# Shaping a nanobody against a bacterial SH3 domain-containing protein

The target is an SH3 domain-containing protein from Ruthenibacterium lactatiformans.

Target sequence: MNTVTIGIVTDCLSLSIREEPDSDGKVIGTVDALSELMIDEGASNEDFYKVCTEAGVEGFCSKRYVAVRPKG

Starting nanobody, numbered sequentially along the chain: EVQLVESGGGLVQPGGSLRLSCAASGRTFSNYMMGWFRQAPGKGRELVASIGRSGTFTYYPDSVEGRFTISRDNAKRMVYLQMNSLRAEDTAVYYCAAGRFLRGEFVADYWGQGTQVTVSS

In silico complex, binder last:
Amino acid sequence: MNTVTIGIVTDCLSLSIREEPDSDGKVIGTVDALSELMIDEGASNEDFYKVCTEAGVEGFCSKRYVAVRPKG
Amino acid sequence: EVQLVESGGGLVQPGGSLRLSCAASGRTFSNYMMGWFRQAPGKGRELVASIGRSGTFTYYPDSVEGRFTISRDNAKRMVYLQMNSLRAEDTAVYYCAAGRFLRGEFVADYWGQGTQVTVSS
Repeated sequence: MNTVTIGIVTDCLSLSIREEPDSDGKVIGTVDALSELMIDEGASNEDFYKVCTEAGVEGFCSKRYVAVRPKG
Repeated sequence: EVQLVESGGGLVQPGGSLRLSCAASGRTFSNYMMGWFRQAPGKGRELVASIGRSGTFTYYPDSVEGRFTISRDNAKRMVYLQMNSLRAEDTAVYYCAAGRFLRGEFVADYWGQGTQVTVSS
């Protein structure tokens, strides 16, 4: 069973990756526009995706700035 | 530098199961995504499973999804591939790889020597 969907950072110059899935969560990393992210939609909430960055940082980022590539 | 050694390959009947193991050496094992690739005679290597650093973010191509399961044990520096419902087309040399997620893909930095899996009546 695949748990990964791919997303791309859009509509910002950089996007904060947070320890918690809310806007007050501690920032633990950032990614630049057009970076690709692994997304676990099952661990995501209404407003935040659970993600893993190319640097291996696992955390949460706002869905507003992520375009999800449909798998089919 | 990471060294990878695969084991658990062999001969199995169609519909059977095998579990492959990959032992890693190196102090930074937990910093890598891990994956399994396979290469049939006359073909290129293809990714059959990958897994993120913490054991999450698993990926499988359609050809093996639902039949293969990757897992890892960071404390033991082990990666596993459980292969169920094996078919003749799964016959290949299976390689463990350590790498990174880059541009939407698993990119291998280190490879094992491979273990042969043969599915035959």

All structures and binding effects described here are computer predictions, not measurements.

## The CDR2 and CDR3 loops

What happens when the nanobody takes S54G in CDR2 together with G104E in CDR3? The variant is predicted to bind worse, so the starting design remains the current lead. In that design, S54 hydrogen-bonds to target E58, and the backbone of G104 to target E36. The variant cannot be placed reliably on the target. Losing a hydroxyl or bringing one glutamate near another could each be costly, but the two effects cannot be separated here.

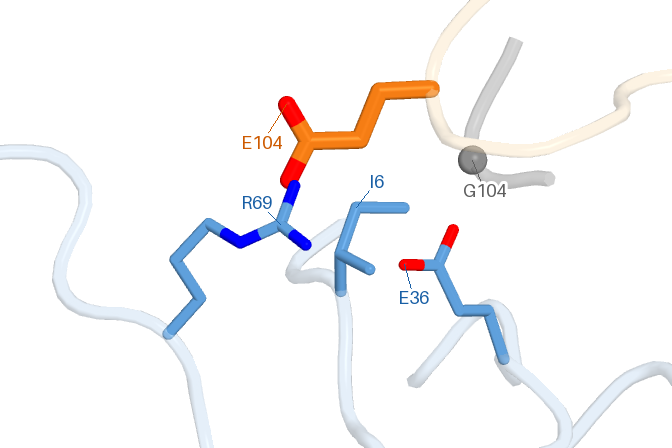
G104E near target I6, E36 and R69, with the variant laid onto the earlier pose, the old side chain in gray, the new one in orange and target residues in blue. These views use one predicted model apiece and draw its polar contacts as dashes; the text goes by what most predictions agree on, which may be fewer bonds.

How does G104F fare on its own? It is a predicted loss, with no dependable model of the complex. Phenylalanine is uncharged, so repulsion from target E36 cannot be the explanation. More likely, the loop relies on glycine's small size or backbone freedom to sit against this part of the target.

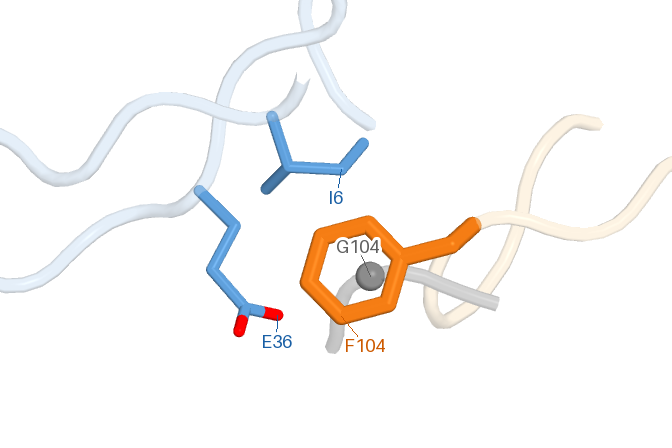
G104F beside target I6 and E36.

What does R53V do in CDR2? This change is expected to reduce affinity. The arginine lies against target G56 and hydrogen-bonds to its backbone. Valine is short, branched and has no side-chain donor, so it probably cannot do the same job, although the variant's binding geometry is too uncertain to confirm that.

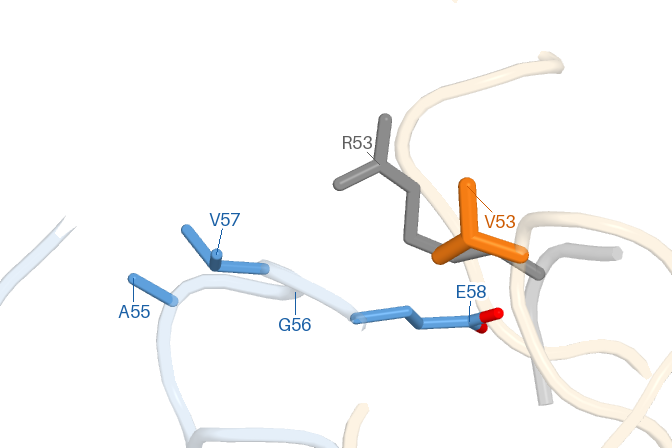
R53V alongside target A55, G56, V57 and E58.

And L102N, which swaps a hydrophobic CDR3 residue for a polar one of similar size? It is predicted to be damaging. The leucine only grazes target E54, yet with asparagine the nanobody has no well-defined position on the target. So faint a contact does not explain the result, and an effect on the loop's own shape is one possibility.

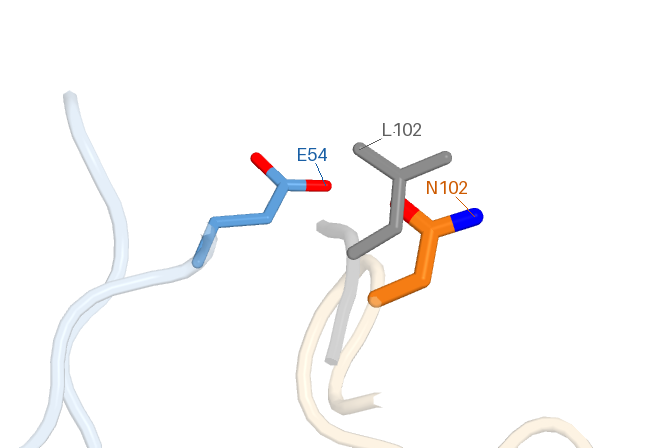
L102N next to target E54.

What comes of pairing R53Y with G104I? Predicted binding is worse, and no trustworthy pose emerges. The pair removes both the arginine that bonds to the backbone of target G56 and the glycine whose backbone bonds to target E36. A rigid ring in CDR2 or a branched side chain in CDR3 could be responsible, or both.

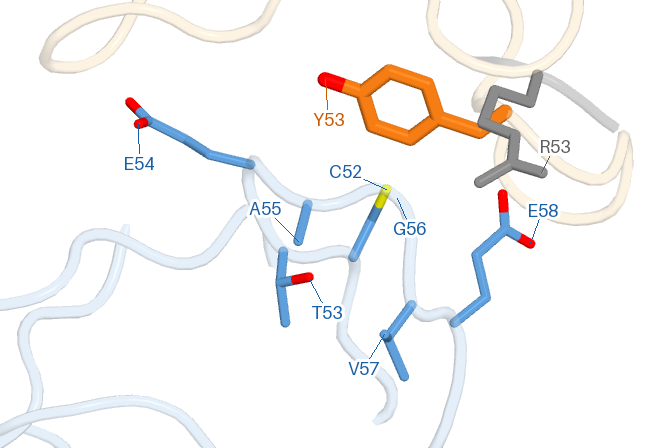
R53Y with the target stretch from C52 to E58.

Does the hydroxyl added by F57Y make a difference? Yes, the variant is predicted to bind worse. In CDR2, F57 nestles among target V4, M38, I39, D40, K50, V51, C52 and E58, mostly strand residues. The tyrosine's contacts cannot be read with confidence, but such a closely surrounded ring may leave a hydroxyl without room or a hydrogen-bond partner.

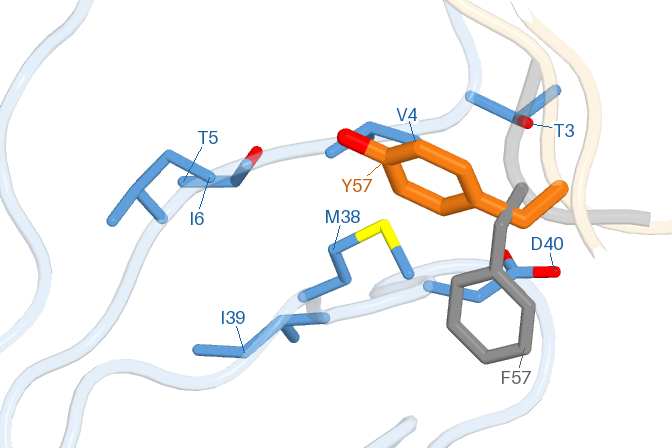
F57Y laid onto the earlier pose, near target V4, M38, I39 and D40.

## Around the target's M38

What is the effect of S50L, at the base of CDR2? It brings a predicted gain and becomes the current lead. Serine has no consistent contact with the target, whereas leucine reaches target M38, plausibly shielding more of that hydrophobic side chain from water.

The nanobody also shifts on the target. Its R53 leaves target G56 and hydrogen-bonds to the backbone of target A55. The backbone of binder G55 now bonds to target E58, binder T56 bonds to target K50, and binder F57 loses touch with target V4. The benefit may come from this rearrangement as well as from the leucine's own contact.

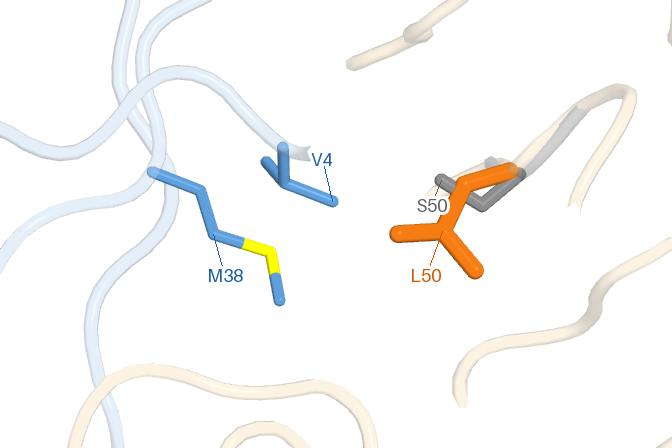
S50L near target V4 and M38, with the old binder laid onto the new pose.

With L50 in place, what does E105F do in CDR3? It is predicted to be tolerated, with no clear advantage, and is not kept. The glutamate skims target M38, while the phenylalanine rests against target N2. Next door, the backbone of binder G104 loses its hydrogen bond to target E36. These differences may cancel, or neither may matter much.

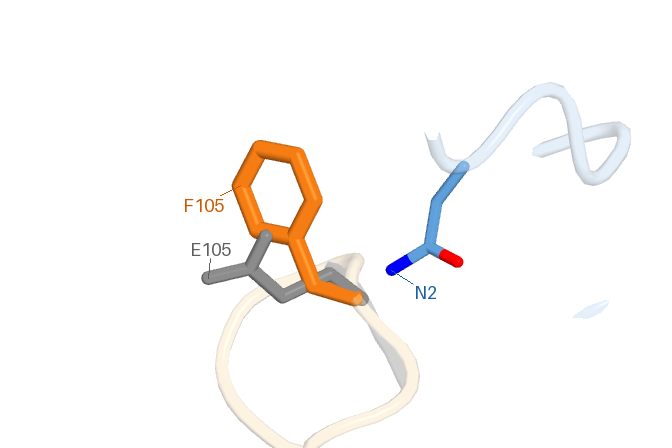
E105F beside target N2.

How about F106Y, one position along? Predicted binding stays about the same, so the current lead stands. Either ring only brushes target M38, and binder F101 loses a contact with target C52 at no evident cost. The same swap is a predicted loss at binder position 57, which suggests that a hydroxyl is easier to accommodate where the ring is loosely engaged.

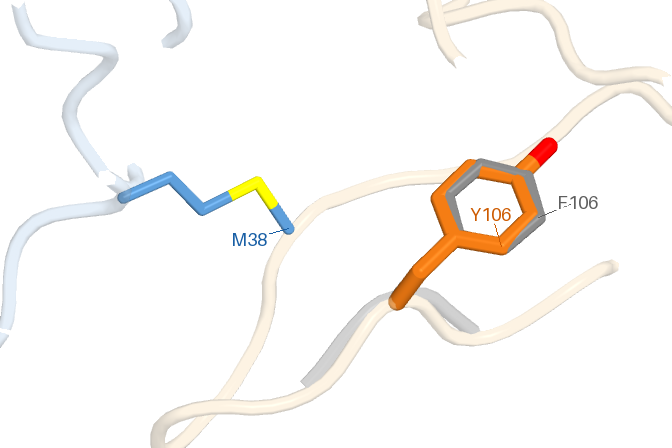
F106Y near target M38.

What if Y59F in CDR2 is combined with F101P in CDR3? The result is a large predicted gain, and both changes enter the current lead. F59 keeps the tyrosine's packing against target T3 and V4 but gives up its hydrogen bond to the T3 backbone. P101 retains contact with target M38, T53 and E54, while dropping the phenylalanine's contacts with I6, E36, L37 and C52.

Elsewhere, binder R53 returns to target G56 and releases the backbone of A55, and binder G104 loses its bond to target E36. These mostly lost contacts do not account for the improvement. Proline may hold CDR3 in a suitable shape, and phenylalanine may spare the cost of burying a hydroxyl, but this variant isolates neither change.

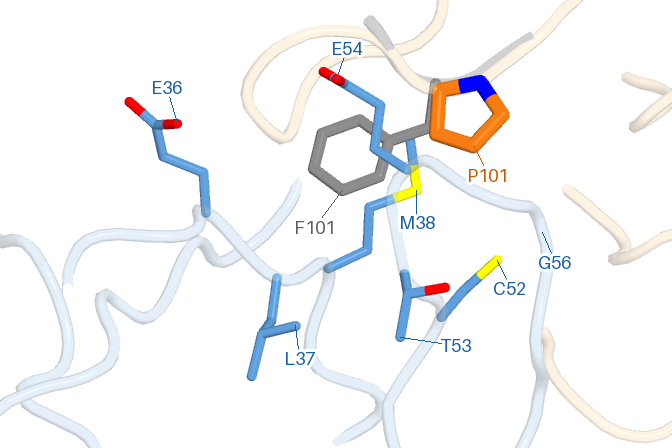
F101P among target E36, L37, M38, C52, T53 and E54.

## Facing the target's C52 to E58 stretch

How does CDR2 respond to G52E? The variant is predicted to bind far worse and has no reliable bound arrangement. The glycine sits just within reach of target E58. A glutamate there would add bulk and a like charge beside a residue that CDR2 uses for hydrogen bonding, so crowding and repulsion are both reasonable suspects.

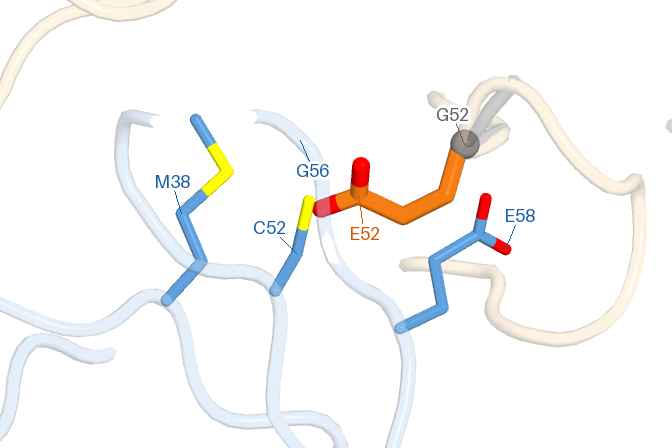
G52E laid onto the earlier pose, with target M38, C52, G56 and E58.

What does a positive charge do in CDR3, through L102K? Expected affinity is essentially unchanged, and the leucine stays. Lysine makes the same glancing contact with target E54 and forms no salt bridge, while binder R53 slips away from target G56. Since lysine is tolerated where asparagine was not in the starting design, hydrophobicity alone is unlikely to be what this position needs.

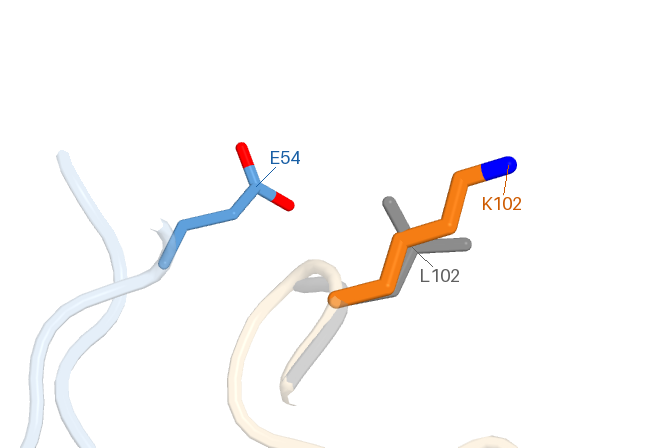
L102K next to target E54.

What happens when P101F restores the earlier phenylalanine, along with E105I? Together they are predicted to be damaging. F101 again reaches target I6, E36 and L37, and the backbone of binder G104 recovers its bond to target E36. Isoleucine keeps the glutamate's faint contact with target M38 but not the one with I6.

The result fits the idea that proline helps the loop, although the isoleucine may contribute to the loss. Either way, a broader set of contacts does not guarantee better predicted binding.

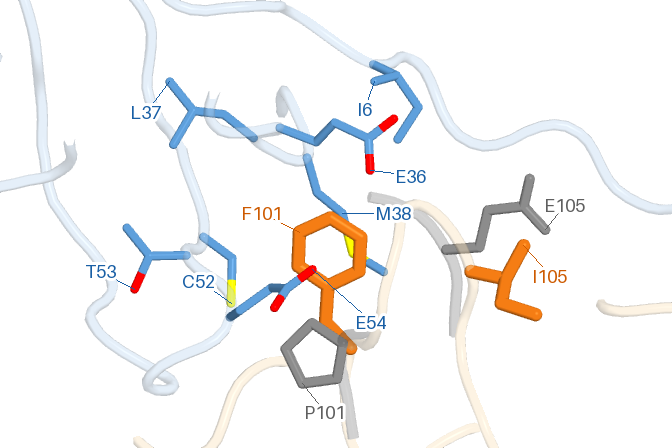
P101F and E105I with target I6, E36, L37, M38, T53 and E54.

Does R103H alter how CDR3 binds? It is predicted to be neutral and is not carried forward. Both arginine and histidine hydrogen-bond to target E54 through their backbone, which probably explains why one side chain can stand in for the other.

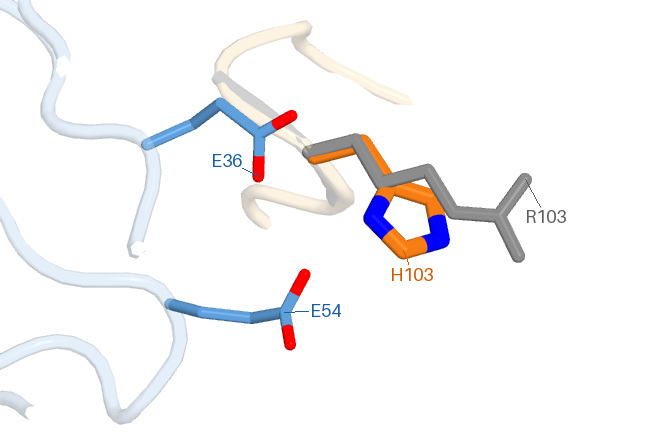
R103H near target E36 and E54.

## CDR1 and CDR2 near the target's M38 and D40

What follows from M33F, which puts an aromatic ring in CDR1? A large predicted loss. Methionine lies against target M38 and C52, whereas phenylalanine keeps C52 but trades M38 for G56. The backbone of binder G55 also loses its bond to target E58.

New framework contacts appear, with binder E46 against target N2 and a salt bridge from binder D62 to target K71, but they do not compensate. A flexible methionine seems to fit this spot in a way that a rigid ring cannot.

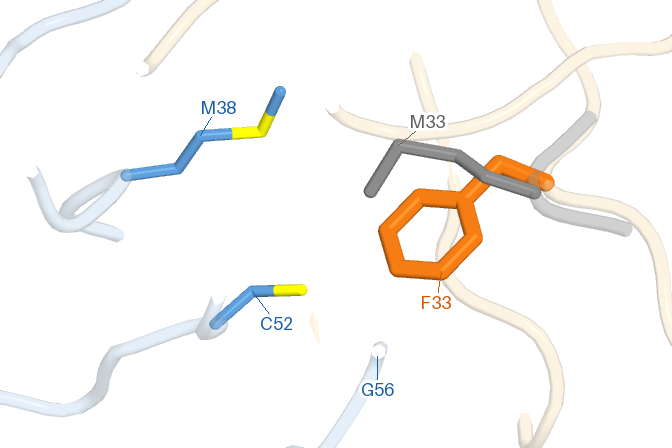
M33F with target M38, C52 and G56.

And T58H, in CDR2? This change is expected to enhance affinity, and it joins the current lead. Threonine and histidine make the same backbone hydrogen bond to target D40, so the contacts leave the gain unexplained. The side chain might act indirectly, through the local shape of the binder.

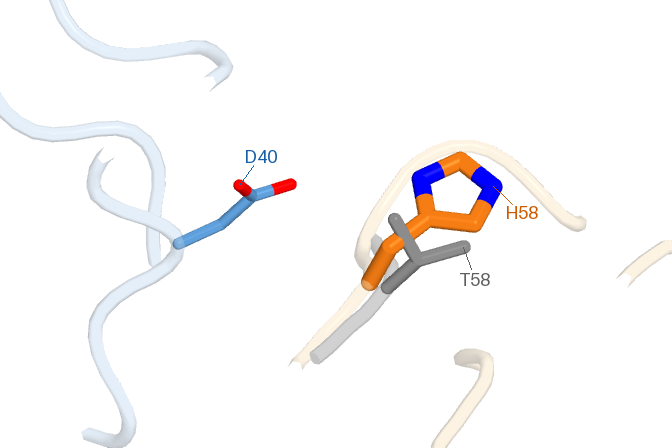
T58H beside target D40.

## CDR3 near the target's I6 and E36

What does G104R do opposite the target's acidic E36? The variant is predicted to bind worse. Glycine makes only light contact with target V4, I6, E36 and M38, while arginine presses against I6 and E36 and forms a salt bridge with the latter. Those contacts look favorable and do not explain the loss. Every variant that replaces this glycine fares worse, alone or in a pair, which points to a need for its compactness or flexibility.

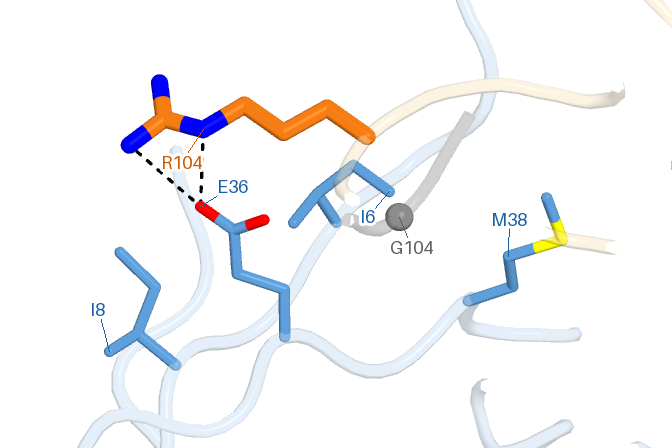
G104R among target I6, I8, E36 and M38.

How does reversing the neighboring charge with E105R play out? It is predicted to be tolerated, without a gain, so the glutamate remains. Both side chains lean on target I6, and the arginine also brings its positive charge close to target R69. That this has no clear cost suggests that charge matters little at this position.

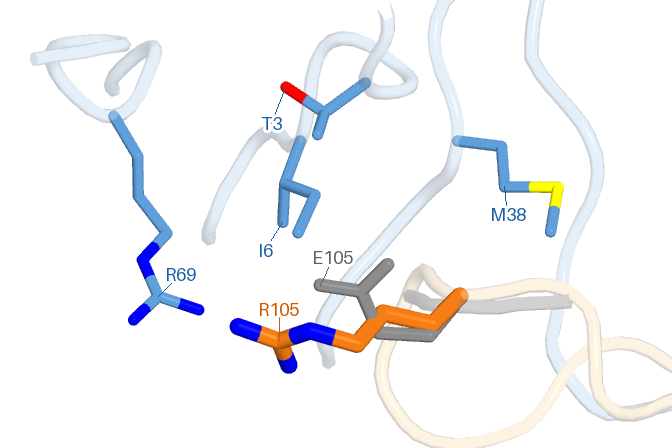
E105R with target T3, I6, M38 and R69.

## CDR2 at the target's G56 and E58

What does R53Y do as a single change to the current lead? It is expected to reduce affinity, and the arginine is retained. Tyrosine preserves both the contact with target G56 and the backbone hydrogen bond to target E58, but nearby binder G55 loses its own backbone bond to E58. Taken with the earlier valine result, this suggests that the long, flexible arginine helps CDR2 adopt a shape that suits the target.

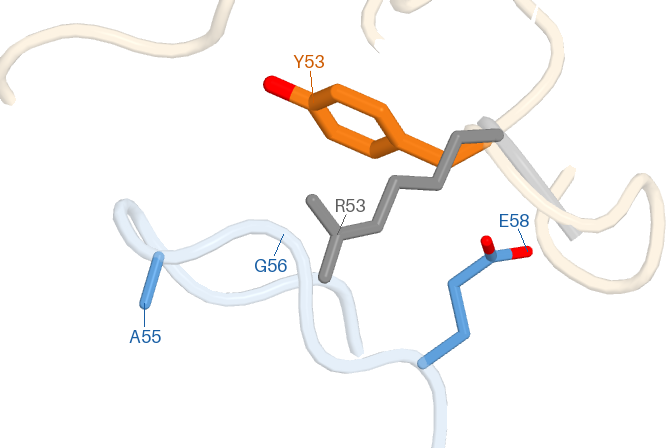
R53Y near target A55, G56 and E58.

## The interface as a whole

The best design carries S50L, T58H, Y59F and F101P. It is predicted to bind far better than the starting nanobody, and its interface is modelled with confidence.

Final sequence: EVQLVESGGGLVQPGGSLRLSCAASGRTFSNYMMGWFRQAPGKGRELVALIGRSGTFHFYPDSVEGRFTISRDNAKRMVYLQMNSLRAEDTAVYYCAAGRPLRGEFVADYWGQGTQVTVSS

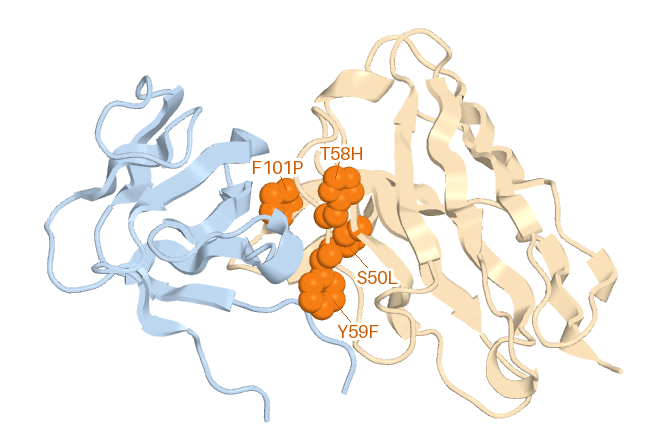
The final complex, with the target in pale blue, the binder in pale orange and side chains that differ from the start as orange spheres.

The predictions favor a binder that covers the target's M38 and its surroundings with well-fitting hydrophobic side chains. In this nanobody, those are a flexible M33, an aliphatic L50, an aromatic F57 and a compact P101, with F59 extending the packing to target T3 and V4. The large predicted gain belongs to F59 and P101 as a pair.

The polar anchor is target E58, which takes hydrogen bonds from the binder's backbone along R53 to F57 and from the small hydroxyl side chains of S54 and T56. Binder T56 also bonds to target K50, while the backbones of binder H58 and R103 engage target D40 and E54, respectively. Arginine is favored at binder position 53, and histidine over threonine at 58.

The changes to avoid, by these predictions, are a ring at binder position 33, an acidic side chain at 52, an added hydroxyl at 57, asparagine at 102 and replacement of the glycine at 104, even for a salt bridge. Positions 103, 105 and 106 accept the single changes tried but offer no predicted gain. Overall, the models favor a close fit around target M38 and an undisturbed CDR2 loop at target E58 over extra contacts from larger side chains.